Target, a winged helix-turn-helix domain-containing protein from Halorutilus salinus: MSEAETKGDTEPYAEDSVLTAVFGNHAEPKILAALLSEPDQDMNVTRIAELAGVSRKTVYEHLDRFVELGLVEQPREVAGSKMYVIDTEDDAAEKLADFEWGMIDRVAELRE

Starting nanobody: QVQLVETGGGLVQAGGSLRLSCAASGRSIRFFAVAWFRQAPGTEREFVALITPGGSTEYADSVKGRFVISRDNDKNMAYLQMNSLKSEDTAIYYCGAMGRGARPDISNPEKYSYWGQGTQVTVSS

A model of the two together, with the target as the first chain:
Amino acid sequence: MSEAETKGDTEPYAEDSVLTAVFGNHAEPKILAALLSEPDQDMNVTRIAELAGVSRKTVYEHLDRFVELGLVEQPREVAGSKMYVIDTEDDAAEKLADFEWGMIDRVAELRE
Amino acid sequence: QVQLVETGGGLVQAGGSLRLSCAASGRSIRFFAVAWFRQAPGTEREFVALITPGGSTEYADSVKGRFVISRDNDKNMAYLQMNSLKSEDTAIYYCGAMGRGARPDISNPEKYSYWGQGTQVTVSS
């Protein structure tokens, strides 16, 4: 019982993320956790899907709404691929990041 | 990518003050925690202070009450005000930035994604 998990090394990043621990294993918190994990790196849909642990179809279903809400920057194209990143100039995105940071220690202690 | 550059180090007498700056470029550090570490010769990097995106702070016991970390997200900067300096504060000071995926051990240098080159602080008695 004590060694429930050595890590999610073989699992998508979002499976062990703060947002999924707080809000549950749903597509939206998983995708947002993936985007927040690399706030300085543009990512294509394939990379977002890998980090979030969802299909590319699922990512497409939610990304446009996050862009419309201002949480994610308007995508740009690089070599024919749309590239997405969290909007670090958006106040709501900042508050979400700060919430994630505020819960990190509590979530980590829960898993110990 | 984020690049970090420390400035403000120098020689100072015990009891004096210095203010270190950590300038970020490339991308905003608004979503990163920023920390100062220090390293004296023959030692490992030692945690000094951290400030979260929302402004919450943590300090090593050895510097509490003497050092103040702050940030200015509009300028993409973080600062370390060091007061009442002691000879044991002599070290190279590094700023580091940690993303959300790199939790929860703030004192572990391996959890930080970006580092500056360091700035020397020397406190003479």

The site combined a helical face of the target, including E94, A97, D98, W101 and A108, with acidic loops around D40 and E89. Numbering runs sequentially along each chain, without an antibody scheme, and residues belong to the nanobody unless marked as the target's. All structures and binding outcomes here were computed, not measured.

The first trial was P53→M/R103→M. P53 in CDR2 rested on target W101, while R103 in CDR3 grazed target I104. Here the pair lowered predicted binding, and the starting design remained the current lead. The variant could not be placed reliably, so neither replacement could be singled out.

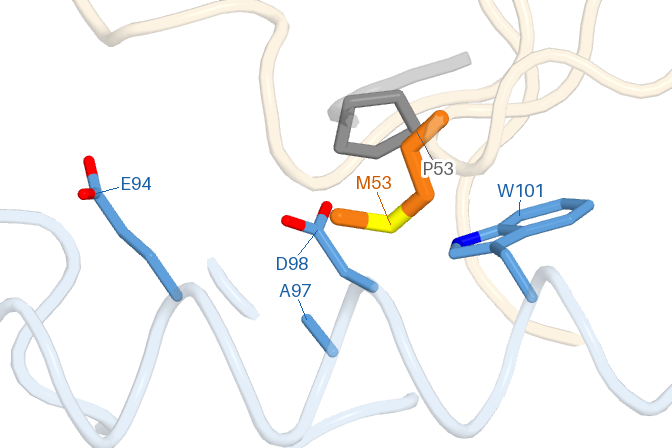
P53→M near target D98 and W101, with the old side chain gray, the new one orange and target residues blue. Dashes in these pictures mark polar contacts in a single prediction; the text goes by what most predictions agree on, which may be fewer bonds.

Next came G99→A/R100→P in CDR3. G99 had no consistent contact, and R100 only brushed target Y13 and W101. Modeling suggested that the binder gained affinity, making this the current lead. A99 packed against target S37 and P39, while P100 lay on target E100 and W101 and hydrogen-bonded through its backbone to target Y13. Both replacements restrict backbone motion, which may have steadied the loop against the surface.

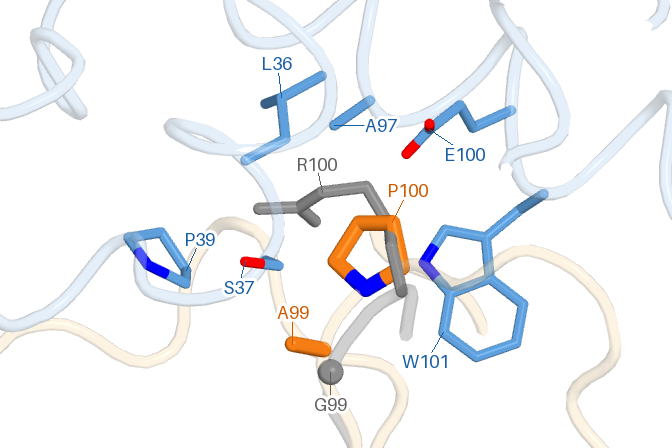
G99→A/R100→P with target S37, P39, E100 and W101.

P53→K/G101→V/P104→W replaced a proline on target W101, a CDR3 glycine skimming target Y13, V18 and I104, and a proline on target I104. Per the model, this probably lowered affinity sharply, and it was dropped. No reliable pose emerged. Three larger side chains may have crowded the interface or distorted the loops.

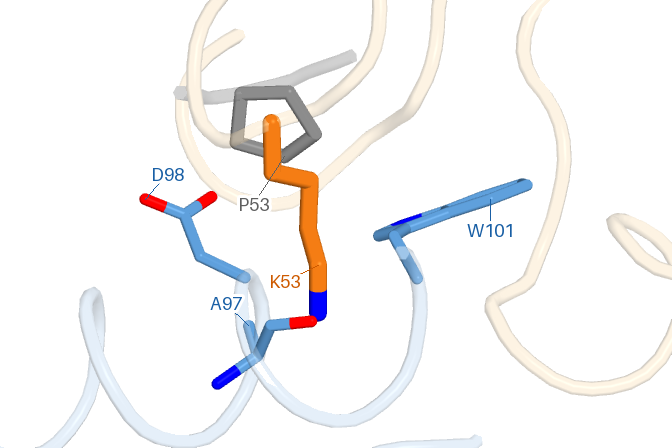
P53→K, overlaid on the earlier pose, with target A97, D98 and W101.

In F31→L/T52→K, the CDR1 phenylalanine had lain among target L36, P39, I86, T88, A93, E94 and A97, and T52 in CDR2 had touched target W101. Here predicted binding rose, and both were kept. L31 retained that patch apart from target L36 and A93, K52 still met the tryptophan, and framework N73 gained a hydrogen bond to target E94. Leucine may have fitted more easily, or lysine may have suited the acidic surroundings.

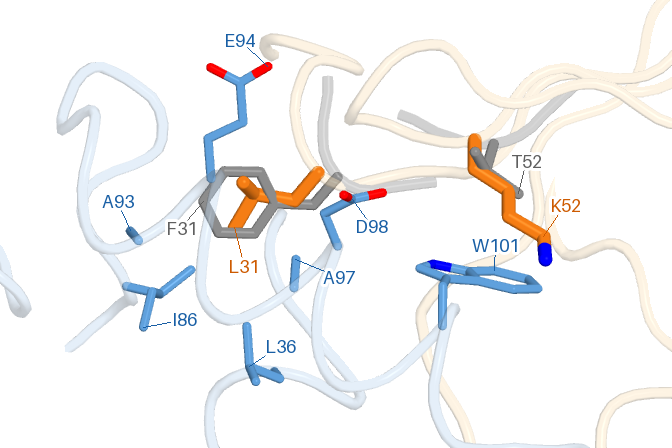
F31→L/T52→K with target I86, E94, A97 and W101.

S28→T/M98→V/A99→G changed a CDR1 serine at the edge of target T88 and E89, a CDR3 methionine on target W101, and the alanine on target P39. Modeling suggested a loss of affinity, so the current lead stood. T28 packed against target T88 and V98 kept the tryptophan contact, but G99 hardly reached target P39. Losing alanine's methyl group was a plausible cause.

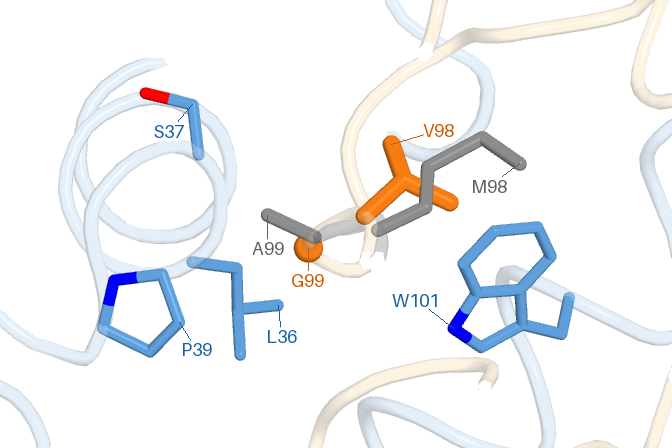
M98→V/A99→G with target P39 and W101.

M98→V/A102→F/I106→L lay entirely in CDR3, where M98 touched target W101, A102 touched target D16, and I106 had no stable partner. Per the model, the set probably boosted affinity, and it became the current lead. F102 spread across target V18, I104, V107, A108 and R111, while V98 and L106 both met target W101. Covering more nonpolar surface likely helped, though no single replacement could take the credit.

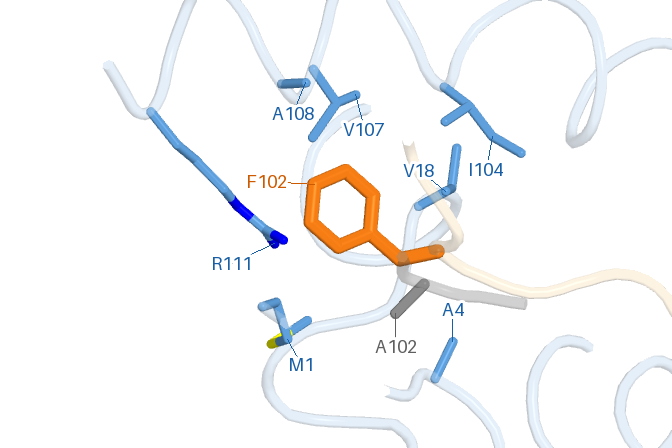
A102→F with target V18, I104, V107, A108 and R111.

P53→K/P100→L/F102→Y altered the proline on target W101, the proline on target L36 and W101, and that new phenylalanine. Here predicted binding fell steeply, and the set was discarded. The model found no convincing placement. Removing two prolines may have loosened the loops, and tyrosine's hydroxyl may have been awkward on a largely nonpolar patch.

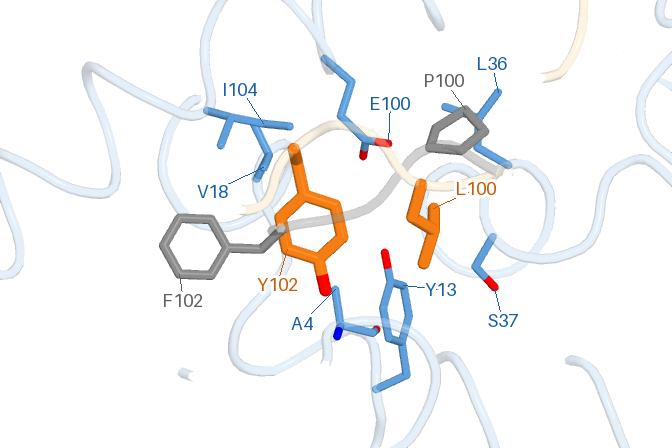
P100→L/F102→Y, overlaid on the earlier pose, with target V18, L36 and I104.

Then came G54→K/A99→G/R103→V. The backbone of G54 in CDR2 hydrogen-bonded to target D98, A99 sat on target P39, and R103 grazed target I104. Modeling suggested a large loss of affinity, leaving the current lead unchanged. Without a dependable pose, there were no new contacts to explain it.

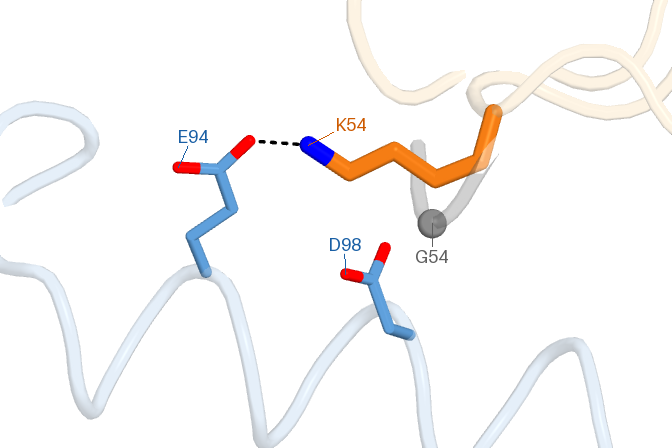
G54→K with target E94 and D98.

G54→K was also tried alone, again replacing the glycine bonded to target D98. Per the model, it probably boosted affinity, and it was carried forward. K54 packed against target D98 in place of the hydrogen bond. A positive charge plausibly suited this acidic helix, although no salt bridge appeared there. CDR3 also settled differently, with F102 on target Y13 and S37 and R103 against the helix. The result pointed to A99→G, R103→V or both as the previous trial's problem.

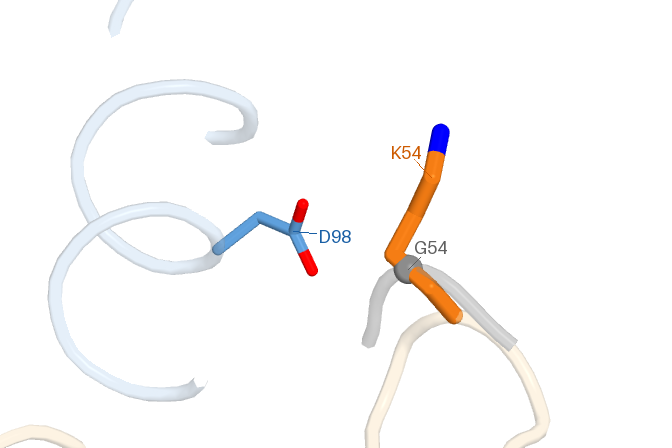
G54→K with target D98.

R103→V/P104→T followed. R103 by now packed along target I104, D105 and A108 and formed salt bridges with target D105 and E112, while P104 touched target W101. Here predicted binding dropped greatly, and neither was kept. V103 met target V107 and A108, and T104 only brushed target I104. Valine cannot pair with carboxylates, so the lost salt bridges probably contributed.

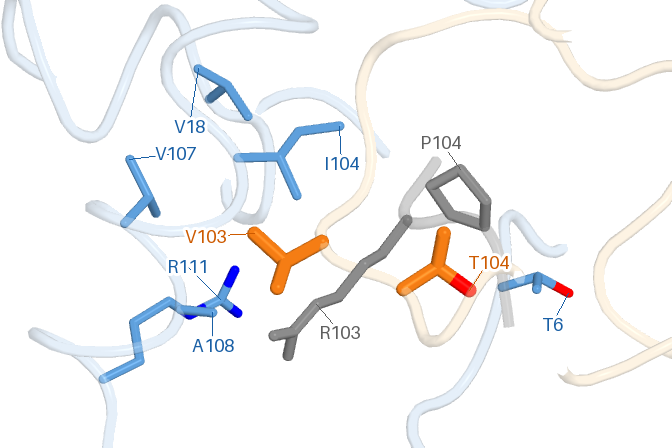
R103→V/P104→T, with the old binder overlaid on the new pose, near target I104, V107 and A108.

R27→N/L31→R addressed CDR1. R27 touched target D40 and V85 and formed salt bridges with target D42 and E73, despite target R76 nearby. L31 lay on target T88, E94 and A97, with a backbone hydrogen bond to target W101. Modeling suggested much weaker affinity, and the pair was rejected. No trustworthy pose remained, perhaps because the pair removed salt bridges and pushed a charge into a spot suited to hydrocarbon.

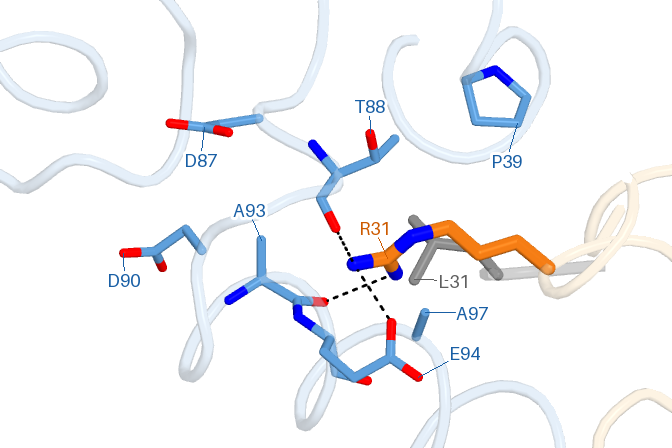
L31→R with target T88, E94 and A97.

In S56→A/P104→T/D105→N, only the proline had a steady contact, with target W101. Per the model, the set probably lowered affinity, so the current lead stayed. A56 in CDR2 and N105 in CDR3 also lacked steady contacts, while T104 left the tryptophan and skimmed target I104 and A108. P100 lost target A97 and E100, as in the other P104→T trial, hinting that P104 helped position the loop.

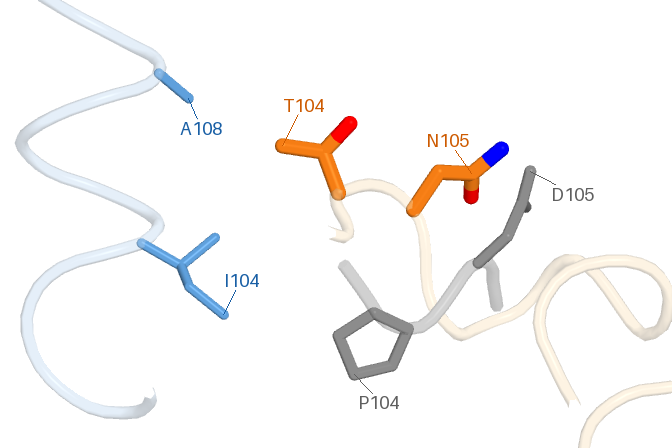
P104→T/D105→N, with the old binder overlaid on the new pose, near target I104 and A108.

K54→A/A99→G/R103→V replaced the lysine on target D98, the alanine on target S37 and P39, and the arginine paired with target D105 and E112. Here predicted binding fell heavily, and nothing was carried forward. A54 touched target D98 and restored the backbone hydrogen bond, but G99 and V103 made only glancing contacts. Losing packing along with two positive charges probably outweighed that bond.

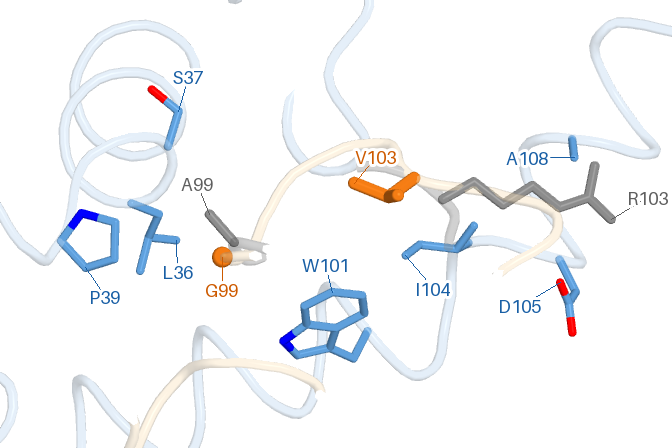
A99→G/R103→V with target S37, P39, I104 and D105.

F102→W/R103→F changed the ring on target Y13 and S37 and the same salt-bridging arginine. Modeling suggested that the binder lost a great deal of affinity, and the pair was set aside. W102 covered target V18, I104, V107, A108 and R111, F103 lay on target W101, and P104 lost its contact there. The added aromatic packing apparently could not make up for the missing salt bridges and rearranged loop.

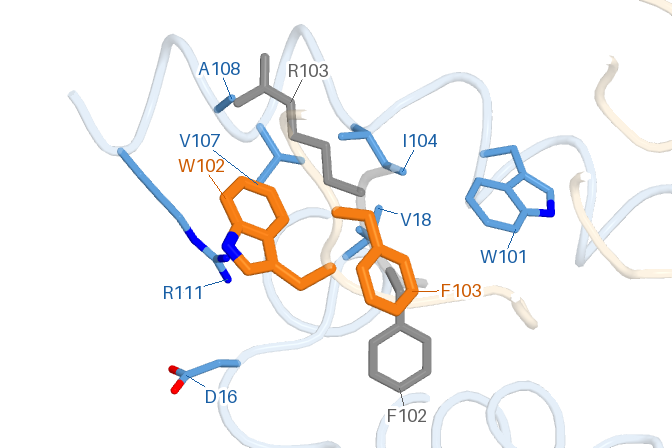
F102→W/R103→F with target V18, W101, I104 and R111.

A33→S/G101→L replaced a CDR1 alanine on target W101 and the glycine whose backbone hydrogen-bonded to target Y13. Per the model, this probably cut affinity severely, and the current lead held. The variant had no well-defined pose. As with valine earlier, position 101 may have lacked room for a side chain, though serine's polarity beside the tryptophan could also have mattered.

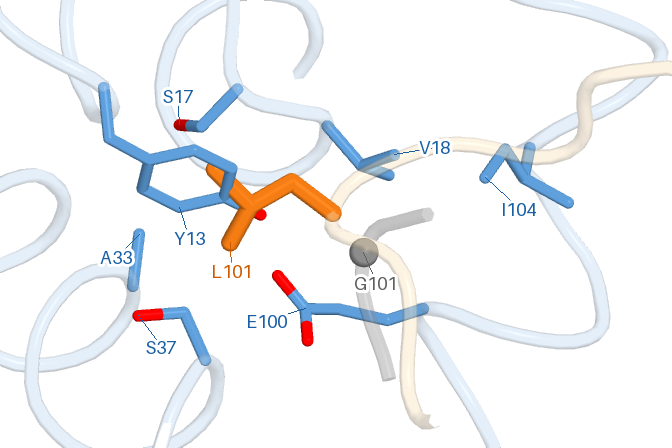
G101→L, overlaid on the earlier pose, with target Y13, V18 and I104.

P53→V/Y114→A changed the proline on target W101 and a CDR3 tyrosine that packed on target D40 and hydrogen-bonded to target D40 and Q41. Here predicted binding was far lower, and the pair was not kept. No reliable placement was found. Alanine could not supply the tyrosine's side-chain bonds, and every variant lacking P53 had lost its pose, although P53 was never replaced alone.

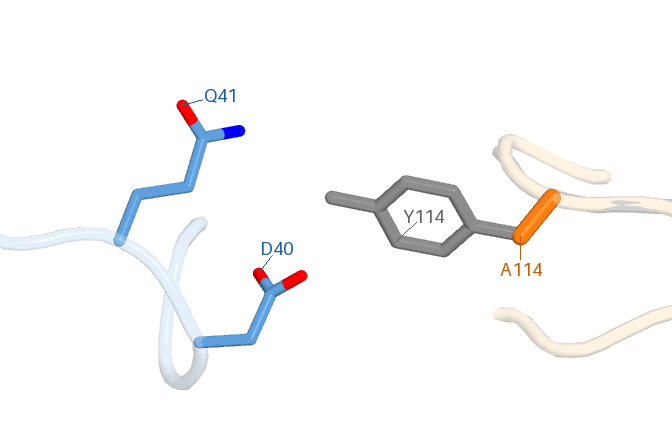
Y114→A, overlaid on the earlier pose, with target D40 and Q41.

The best design overall came from the lone G54→K trial and carried F31→L/T52→K/G54→K/M98→V/G99→A/R100→P/A102→F/I106→L. It had a confidently modeled interface and was predicted to bind far better than the starting nanobody.

Final sequence: QVQLVETGGGLVQAGGSLRLSCAASGRSIRLFAVAWFRQAPGTEREFVALIKPKGSTEYADSVKGRFVISRDNDKNMAYLQMNSLKSEDTAIYYCGAVAPGFRPDLSNPEKYSYWGQGTQVTVSS

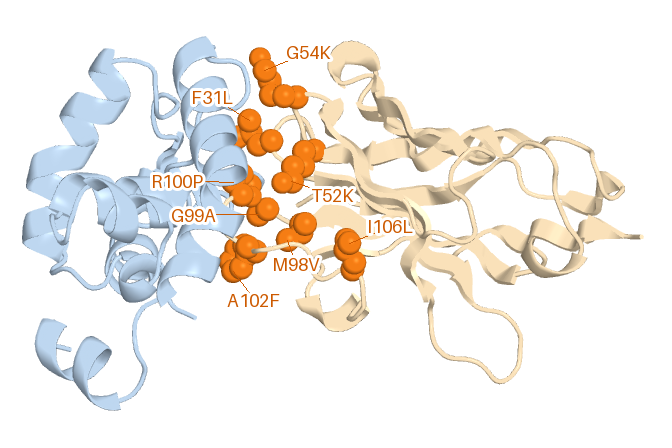
The final complex, with the target pale blue, the nanobody pale orange and side chains that differ from the start as orange spheres.

Overall, the predictions favored surrounding target W101 with compact nonpolar residues, namely A33, P53, P100 and P104, alongside K52. They also favored leucine at 31 against target T88, E94 and A97, alanine at 99 against target S37 and P39, glycine at 101 beside target Y13, and phenylalanine at 102, whose partners varied between models.

Around that core, the acidic surface was predicted to suit positive side chains: R27 for target D42 and E73, K54 beside target D98, and R103 for target D105 and E112. Y114 supplied hydrogen bonds to target D40 and Q41.

The models argued against replacing the interface prolines, returning 99 to glycine, adding bulk at 101, putting a charge at 31, removing the salt-bridging arginines or trimming Y114. Only G54→K was tested alone, so the other preferences remained inferences from combined replacements.